User: The target is a bacterial DUF4265 domain-containing protein: MNEQPHPEHVKILFDVENEDGTVDLESLWAVPVSNGYRIDNIPFYARGVAYNDIVAATPDEGGMLRSSGLVTASGHSTVRLWFEEEGDVRVVRDHLRQMGCESELDLPRLVAVDIPPTVPYNDVRKFLDEQEAAGVLEYEEGCLGDV
The starting minibinder is: RFYMGDYREVEVPAPAMNTFFDVLDKHGVSYLPAEAFRSGDEYSYIVRVPEEVTEEEVEAYVEEMEERLR

Co-folded model of the target and the binder:
């Protein structure tokens, strides 16, 4: 079956506020549903949004759909990983998949991880803390769902 | 804090944004749109691509976008 984009998928822009006060955008795929747009990929930078969340969105001045807020939280959490070495990416992603977490790779060393509500979040955090302590990666929590 | 590292910026007029995304998606290119702005009657976005995408490749993607919009 077809990967992406699907005919029904749309892109929604999310504001990403940097520490210096500038605002970047992140484009996420979403599927229109009766009460909004259901997010269909893992956010890398946008905070407070996770896979399968339903958000509201309206066109901005340029006509691109822009998120205007959460409608329904899916319970998923999002973390993002930045690896010291490319060689560790596959091994860590495989381990996370064995724990029940899918992930997406952007750039050679940036990984976004989806943590379903059925996966014990503290088990994932413990694993990531161990990897961080070993110097393999740094991680940041982007969205905490049903934890 | 987390971003794509070193990058090239491409200014894309608002009517072309979805077409440019389609071009980049077709070629498997990572990108991060950036702050939007208005200049006169034009509304535009900045799109960031990784520095590994060469200036020649960016020019080719922009040309492909322009061909699709023609």
């Amino acid at each position: 079956m077809n990967e992406q984009p699907h005919p029904e998928h749309v892109k929604i822009l999310f504001d990403v506020e940097n520490e210096d006060g500038t605002v970047d955008l992140e484009s996420l795929w979403a599927v229109p549903v009766s009460n909004g747009y259901r997010i269909d990929n893992i956010p890398f930078y946008a905070r407070g949004v996770a896979y399968n969340d339903i958000v509201a969105a309206t066109p901005d001045e340029g006509g691109m759909l822009r998120s205007s807020g959460l409608v329904t939280a899916s319970g998923h959490s999002t973390v993002r990983l930045w690896f010291e070495e490319e060689g560790d990416v596959r091994v860590v992603r495989d381990h996370l998949r064995q724990m029940g977490c899918e992930s997406e790779l952007d750039l050679p060393r940036l990984v976004a991880v989806d943590i379903p509500p059925t996966v014990p979040y503290n088990d994932v955090r413990k694993f990531l803390d161990e990897q961080e302590a070993a110097g393999v990666l740094e991680y940041e929590e982007g969205c905490l769902g049903d934890v | 804090r987390f971003y794509m590292g070193d990058y090239r910026e491409v200014e894309v007029p608002a009517p072309a944004m979805n077409t440019f995304f389609d071009v980049l998606d077709k070629h498997g290119v990572s990108y991060l749109p950036a702050e939007a702005f208005r200049s006169g009657d034009e509304y535009s976005y900045i799109v960031r691509v990784p520095e590994e995408v060469t200036e020649e490749e960016v020019e080719a993607y922009v040309e492909e976008m322009e061909e699709r919009l023609r």
Where does it sit?

Model: It lies across the target's strands and nearby loops, meeting hydrophobic residues such as Leu25 and Met64, and charged ones such as Lys11, Asp24, Asp60 and Glu61. All structures and outcomes here are computed predictions about the interface, not measurements.

User: What does changing binder Tyr45 to Phe do?

Model: It is expected to reduce affinity greatly. This strand tyrosine rests against target Asp60, Gly62 and Met64 and hydrogen-bonds to Asp60. The variant has no reliable pose, but Phe lacks only the hydroxyl, suggesting that bond matters.

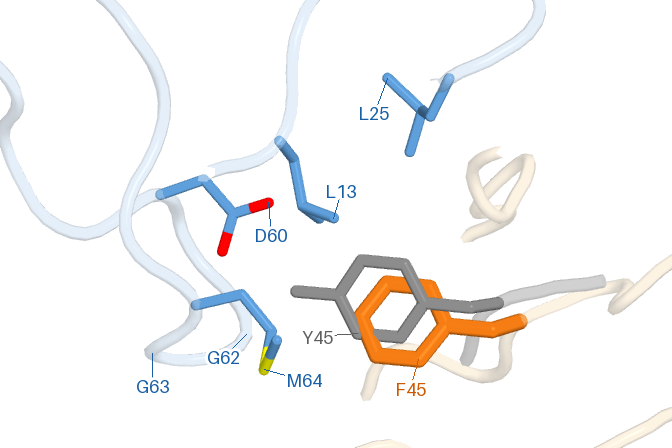
Binder Tyr45 to Phe overlaid on the earlier pose near target Asp60 and Met64, with the old side chain gray, the new orange and target residues blue. In every panel, a dashed line is a polar contact in that particular model; only those that persist from model to model count as bonds in the text.

User: And binder Phe2 to Tyr together with Tyr45 to Phe?

Model: A much weaker binder is expected, again with uncertain placement. Phe2, in a loop, contacts target Tyr45, Arg80, Trp82 and Glu140. The other change is already costly alone, so Tyr2 cannot be judged.

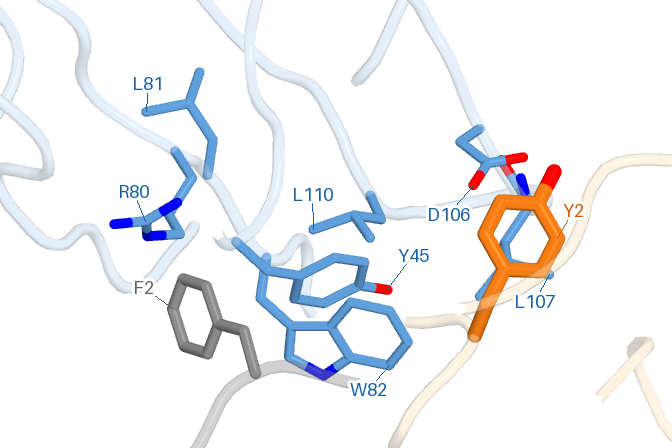
Binder Phe2 to Tyr overlaid on the earlier pose near target Tyr45, Arg80 and Trp82.

User: What about binder Ala34 to His with Glu35 to Leu?

Model: Predicted affinity falls sharply, and no trustworthy pose emerges. The original loop residues only graze target Val23, Asp24 and Leu25, so their contacts don't explain the loss.

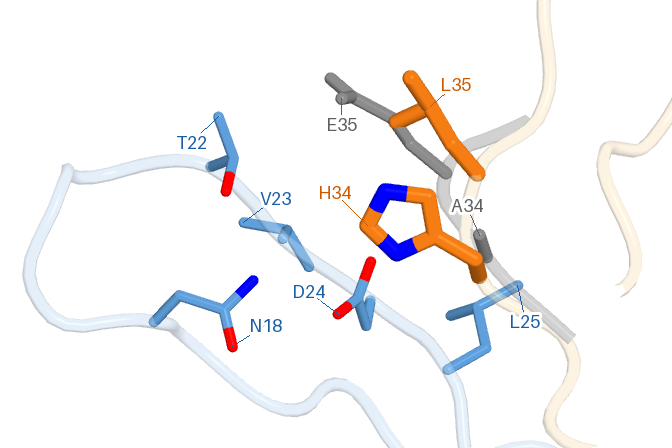
Binder Ala34 to His and Glu35 to Leu overlaid on the earlier pose near target Val23, Asp24 and Leu25.

User: Binder Tyr45 to Ser?

Model: This variant is expected to bind far more weakly, and its pose is doubtful. Serine keeps a hydroxyl, but is probably too short to reach target Asp60 or cover Gly62 and Met64.

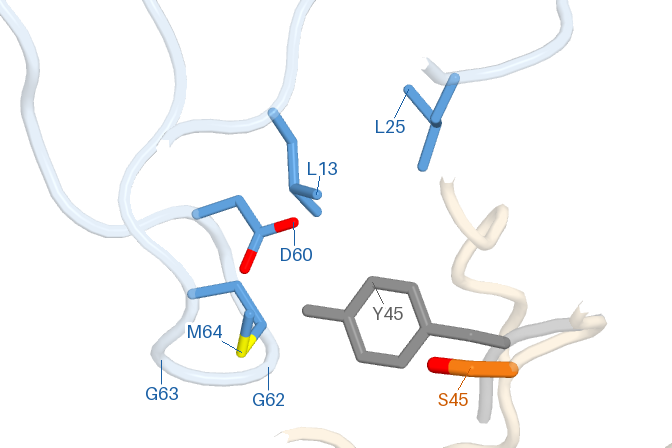
Binder Tyr45 to Ser overlaid on the earlier pose near target Asp60, Gly62 and Met64.

User: How does binder Arg38 to Asn fare?

Model: It is expected to enhance affinity greatly, and becomes the running best. A loop salt bridge to target Glu61 gives way to a hydrogen bond. Elsewhere, binder Ser30 bonds to the backbone of target Asp106, binder Leu32 moves from target Tyr45 to Leu107, and binder Pro33 leaves target Leu25 for Tyr45. The shorter side chain may let the loop settle differently.

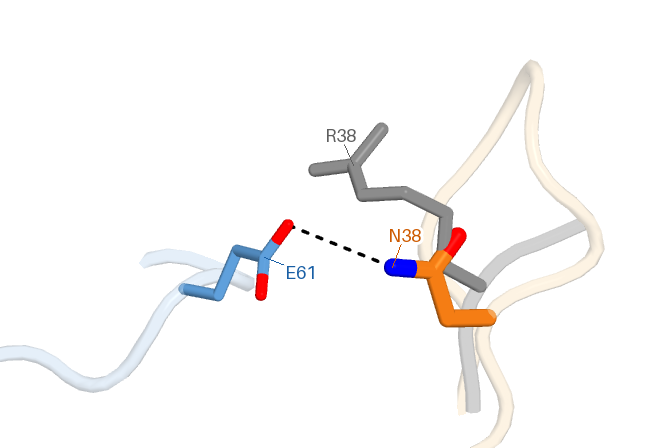
Binder Arg38 to Asn beside target Glu61.

User: With Asn38 in place, what about binder Ala36 to Pro?

Model: Expected affinity is about the same, so the running best stays. Proline leans on target Leu25, which alanine only brushes, and binder Pro33 gains contact with target Val16, Asp24 and Glu26. More contact need not bring a benefit.

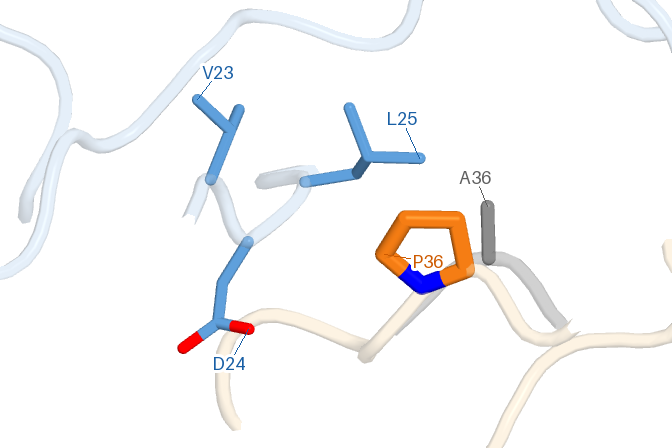
Binder Ala36 to Pro near target Val23, Asp24 and Leu25.

User: Binder Arg1 to Gln plus Ala36 to Tyr?

Model: The pair is expected to give a much weaker binder. Tyr36 gains a hydrogen bond to target Glu61, while Gln1, like the arginine, only skims target Glu19 and Glu140. Losing positive charge near those acids or crowding the loop could be responsible.

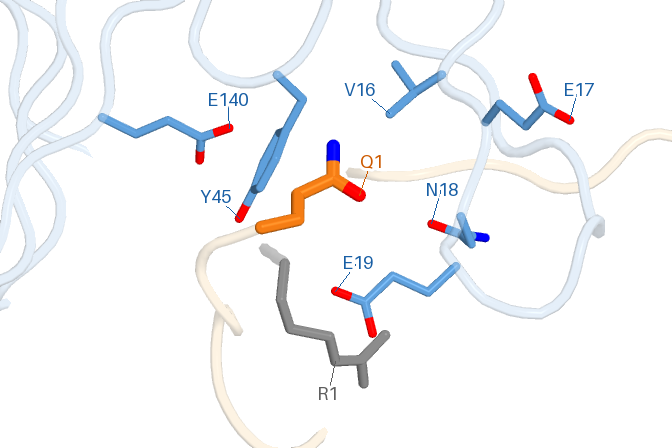
Binder Arg1 to Gln near target Glu19 and Glu140.

User: What does binder Glu35 to Leu do alone?

Model: It is expected to reduce affinity sharply. Glutamate grazes target Asp24, and leucine makes only glancing contact with Val23 through Leu25. Binder Met4 reaches target Trp82, but binder Ser30 loses its bond to the Asp106 backbone, hinting at a shifted loop.

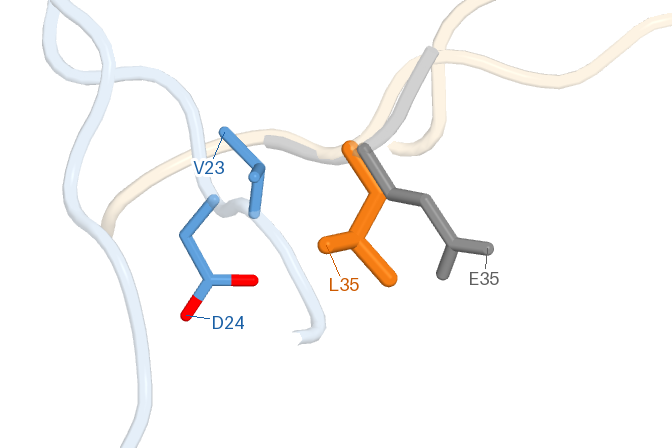
Binder Glu35 to Leu near target Val23 and Asp24.

User: Binder Tyr43 to Gly with Tyr45 to Phe?

Model: Far weaker binding is predicted, without a dependable pose. Glycine removes the loop ring lying against target Glu61 and Gly62, and Phe removes the hydroxyl serving Asp60. Their costs cannot be separated here.

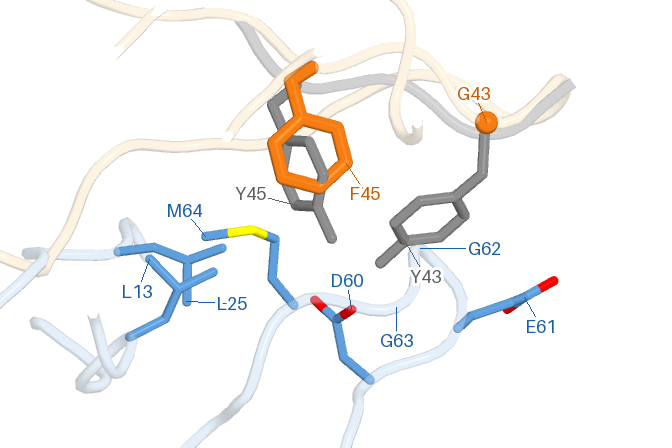
Binder Tyr43 to Gly and Tyr45 to Phe overlaid on the earlier pose near target Asp60, Glu61 and Gly62.

User: And binder Phe21 to Asn with Tyr45 to Met?

Model: This too is expected to be a much weaker binder, of uncertain placement. Phe21, on the first helix, covers target Lys11, Ser27 and Met64. Both aromatic rings beside Met64 disappear, and methionine cannot replace the hydrogen bond to Asp60, so either change could contribute.

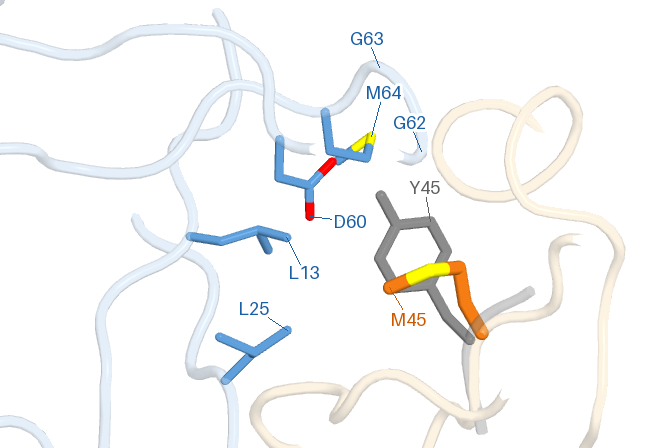
Binder Tyr45 to Met overlaid on the earlier pose near target Leu25, Asp60 and Met64.

User: What happens with binder Met17 to Val?

Model: A large drop in affinity is expected. Both residues touch target Met64 from the first helix, but binder Phe21 loses target Ser27, while binder Pro33 gains Asp24. Short, branched valine suits helices less well and may alter how this one sits.

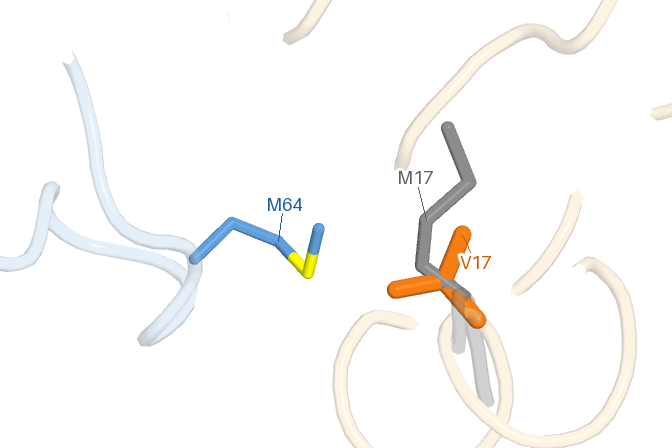
Binder Met17 to Val beside target Met64.

User: Binder Asp25 to Ser?

Model: The change is expected to reduce affinity. This helix aspartate forms a salt bridge with target Lys11, whereas serine only brushes Asn2, Glu3 and Trp29. The lost charge pairing is the likely cause.

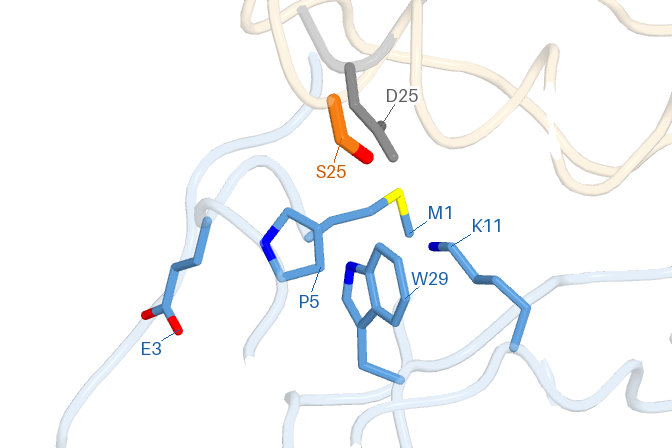
Binder Asp25 to Ser near target Glu3, Lys11 and Trp29.

User: How about binder Tyr43 to Met?

Model: Expected binding is much weaker. Methionine still meets target Glu61 and Gly62, so the partners don't explain it. A flat ring may cover that glycine-containing turn better than a flexible chain.

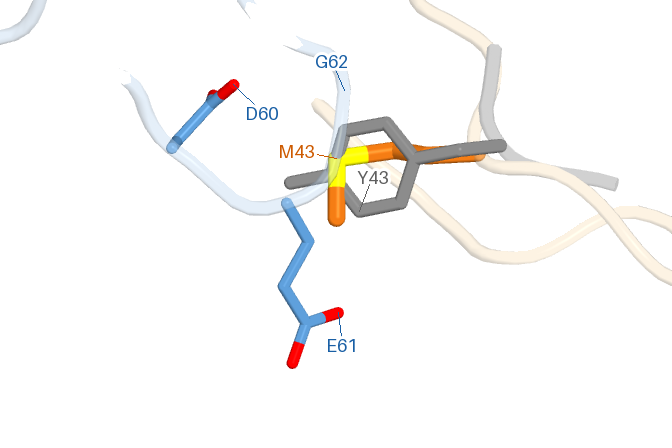
Binder Tyr43 to Met near target Glu61 and Gly62.

User: Binder Phe21 to Tyr with Ala34 to Glu?

Model: Together they are expected to reduce affinity greatly, and the pose is unresolved. In the running best, Ala34 makes a backbone hydrogen bond with target Leu25. Glutamate there might be repelled by target Asp24, or the hydroxyl on Tyr21 might fit poorly near Met64.

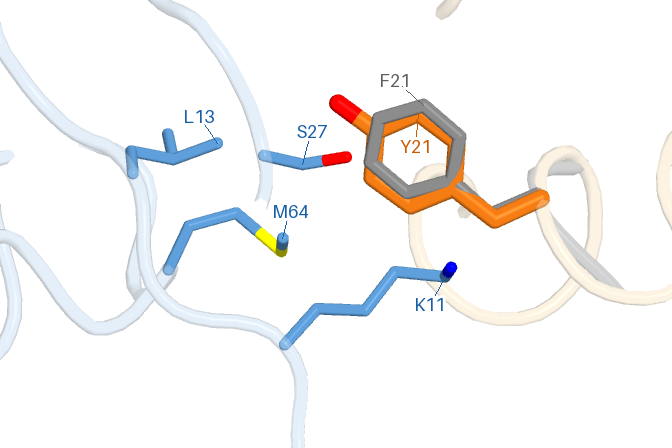
Binder Phe21 to Tyr overlaid on the earlier pose near target Lys11, Leu13, Ser27 and Met64.

User: What about binder Gly5 to Glu with Pro33 to Val?

Model: This is expected to be a stronger binder, and becomes the running best. Loop position 5 has no lasting target contact either way. Position 33 leaves target Tyr45 and takes over the backbone bond to Leu25 from binder Ala34. Binder Phe21 gains target Leu13 and binder Tyr31 bonds to Ser27, though the Ser30 bond to the Asp106 backbone and Leu32's contact with Leu107 go. Valine offers the backbone NH that proline lacks, which may help, but neither change is isolated.

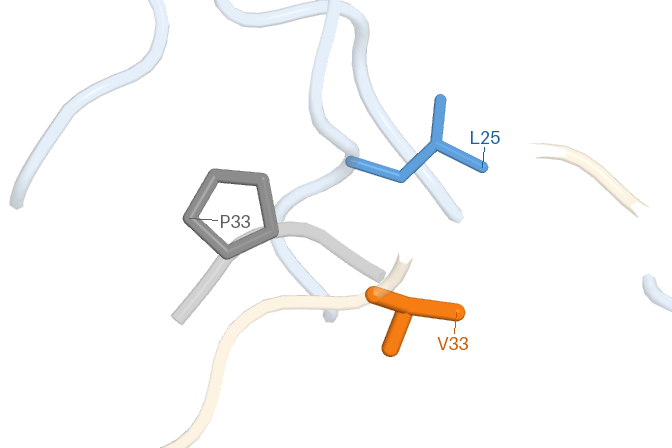
Binder Pro33 to Val beside target Leu25, with the old binder overlaid on the new pose.

User: Keeping Glu5, Val33 and Asn38, what does binder Phe21 to Met do?

Model: A weaker binder is expected. Methionine keeps target Lys11 and Met64 but loses Leu13 and Ser27, suggesting the broad ring fills this patch better. Binder Asn18, Ser30 and Glu35 also lose contacts, while binder Arg1 and Asn38 gain hydrogen bonds.

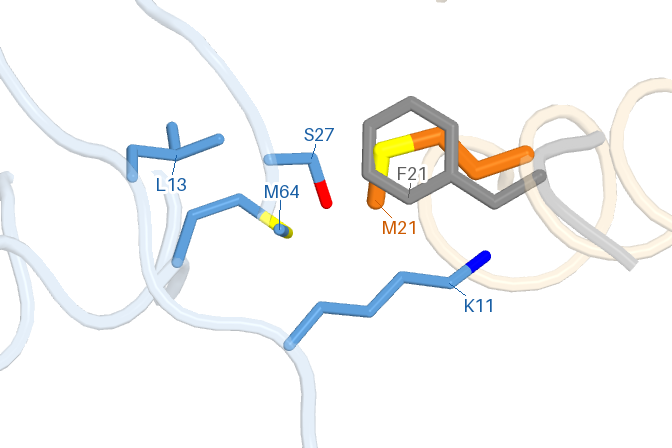
Binder Phe21 to Met among target Lys11, Leu13, Ser27 and Met64.

User: Binder Glu35 to Gln with Arg48 to Trp?

Model: Predicted affinity drops steeply. In the running best, Glu35 forms a salt bridge with target Arg66, and strand residue Arg48 with target Asp24. Gln35 makes no stable contact, Trp48 only grazes Asp24, and binder Tyr45 loses its bond to the Met64 backbone. Either neutralized charge could matter.

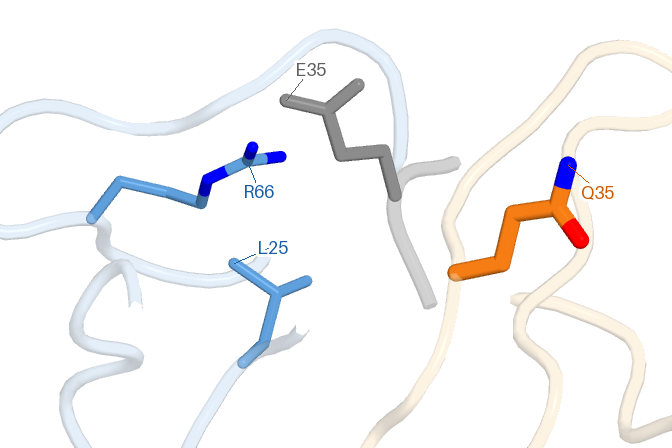
Binder Glu35 to Gln near target Leu25 and Arg66.

User: And binder Glu35 to Leu alone on this running best?

Model: It is expected to be a far weaker binder. Leucine loses target Arg66, and binder Ser30 loosens from Asp106, though binder Leu32 gains Asp24. This change also hurts in the earlier design without that salt bridge, so glutamate may additionally help position the loop.

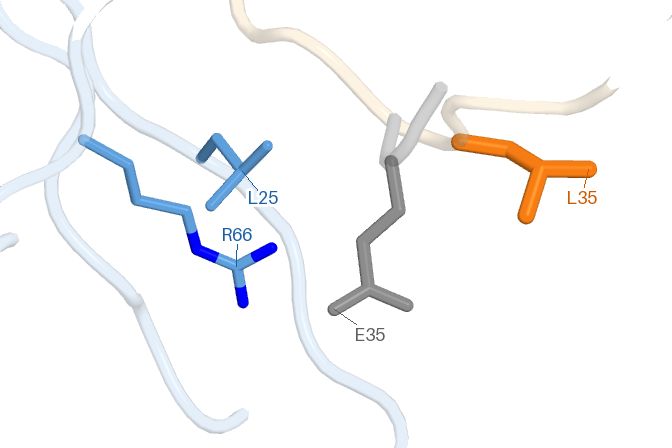
Binder Glu35 to Leu near target Leu25 and Arg66.

User: Which design is best overall?

Model: The one carrying Gly5 to Glu, Pro33 to Val and Arg38 to Asn: RFYMEDYREVEVPAPAMNTFFDVLDKHGVSYLVAEAFNSGDEYSYIVRVPEEVTEEEVEAYVEEMEERLR
It is expected to be a much stronger binder than the start, with a confidently predicted interface.

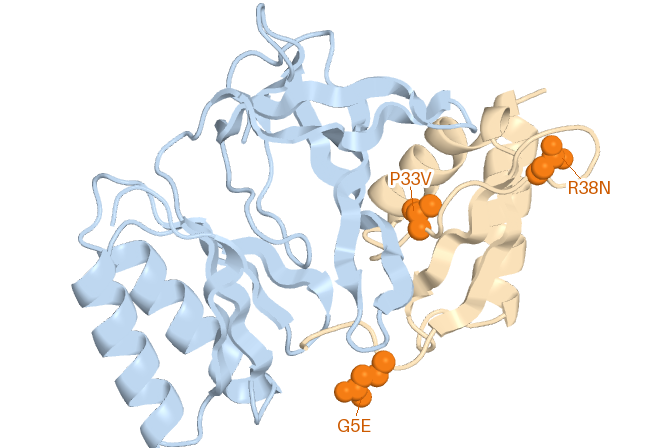
The final complex, with the target pale blue, the binder pale orange and changed side chains as orange spheres.

User: What does this target want from a binder?

Model: The predictions favor broad rings and longer side chains around target Gly62 and Met64: binder Tyr43 over Gly62, Met17 against Met64, Phe21 across the Leu13 and Met64 patch, and Tyr45 with its hydroxyl reaching Asp60. Around these, they favor binder Asp25 opposite target Lys11, Glu35 opposite Arg66 and, less certainly, Arg48 opposite Asp24.

They also favor Asn over Arg at binder position 38, and Val33 paired with the backbone of target Leu25, though that change is seen only alongside Glu5. Binder Phe2 against target Trp82 and Tyr31 bonding to Lys11 and Ser27 add contacts whose individual worth is untested. The predictions argue against replacing the rings at 21, 43 and 45, shortening Met17, removing the charge at 25 or making position 35 hydrophobic.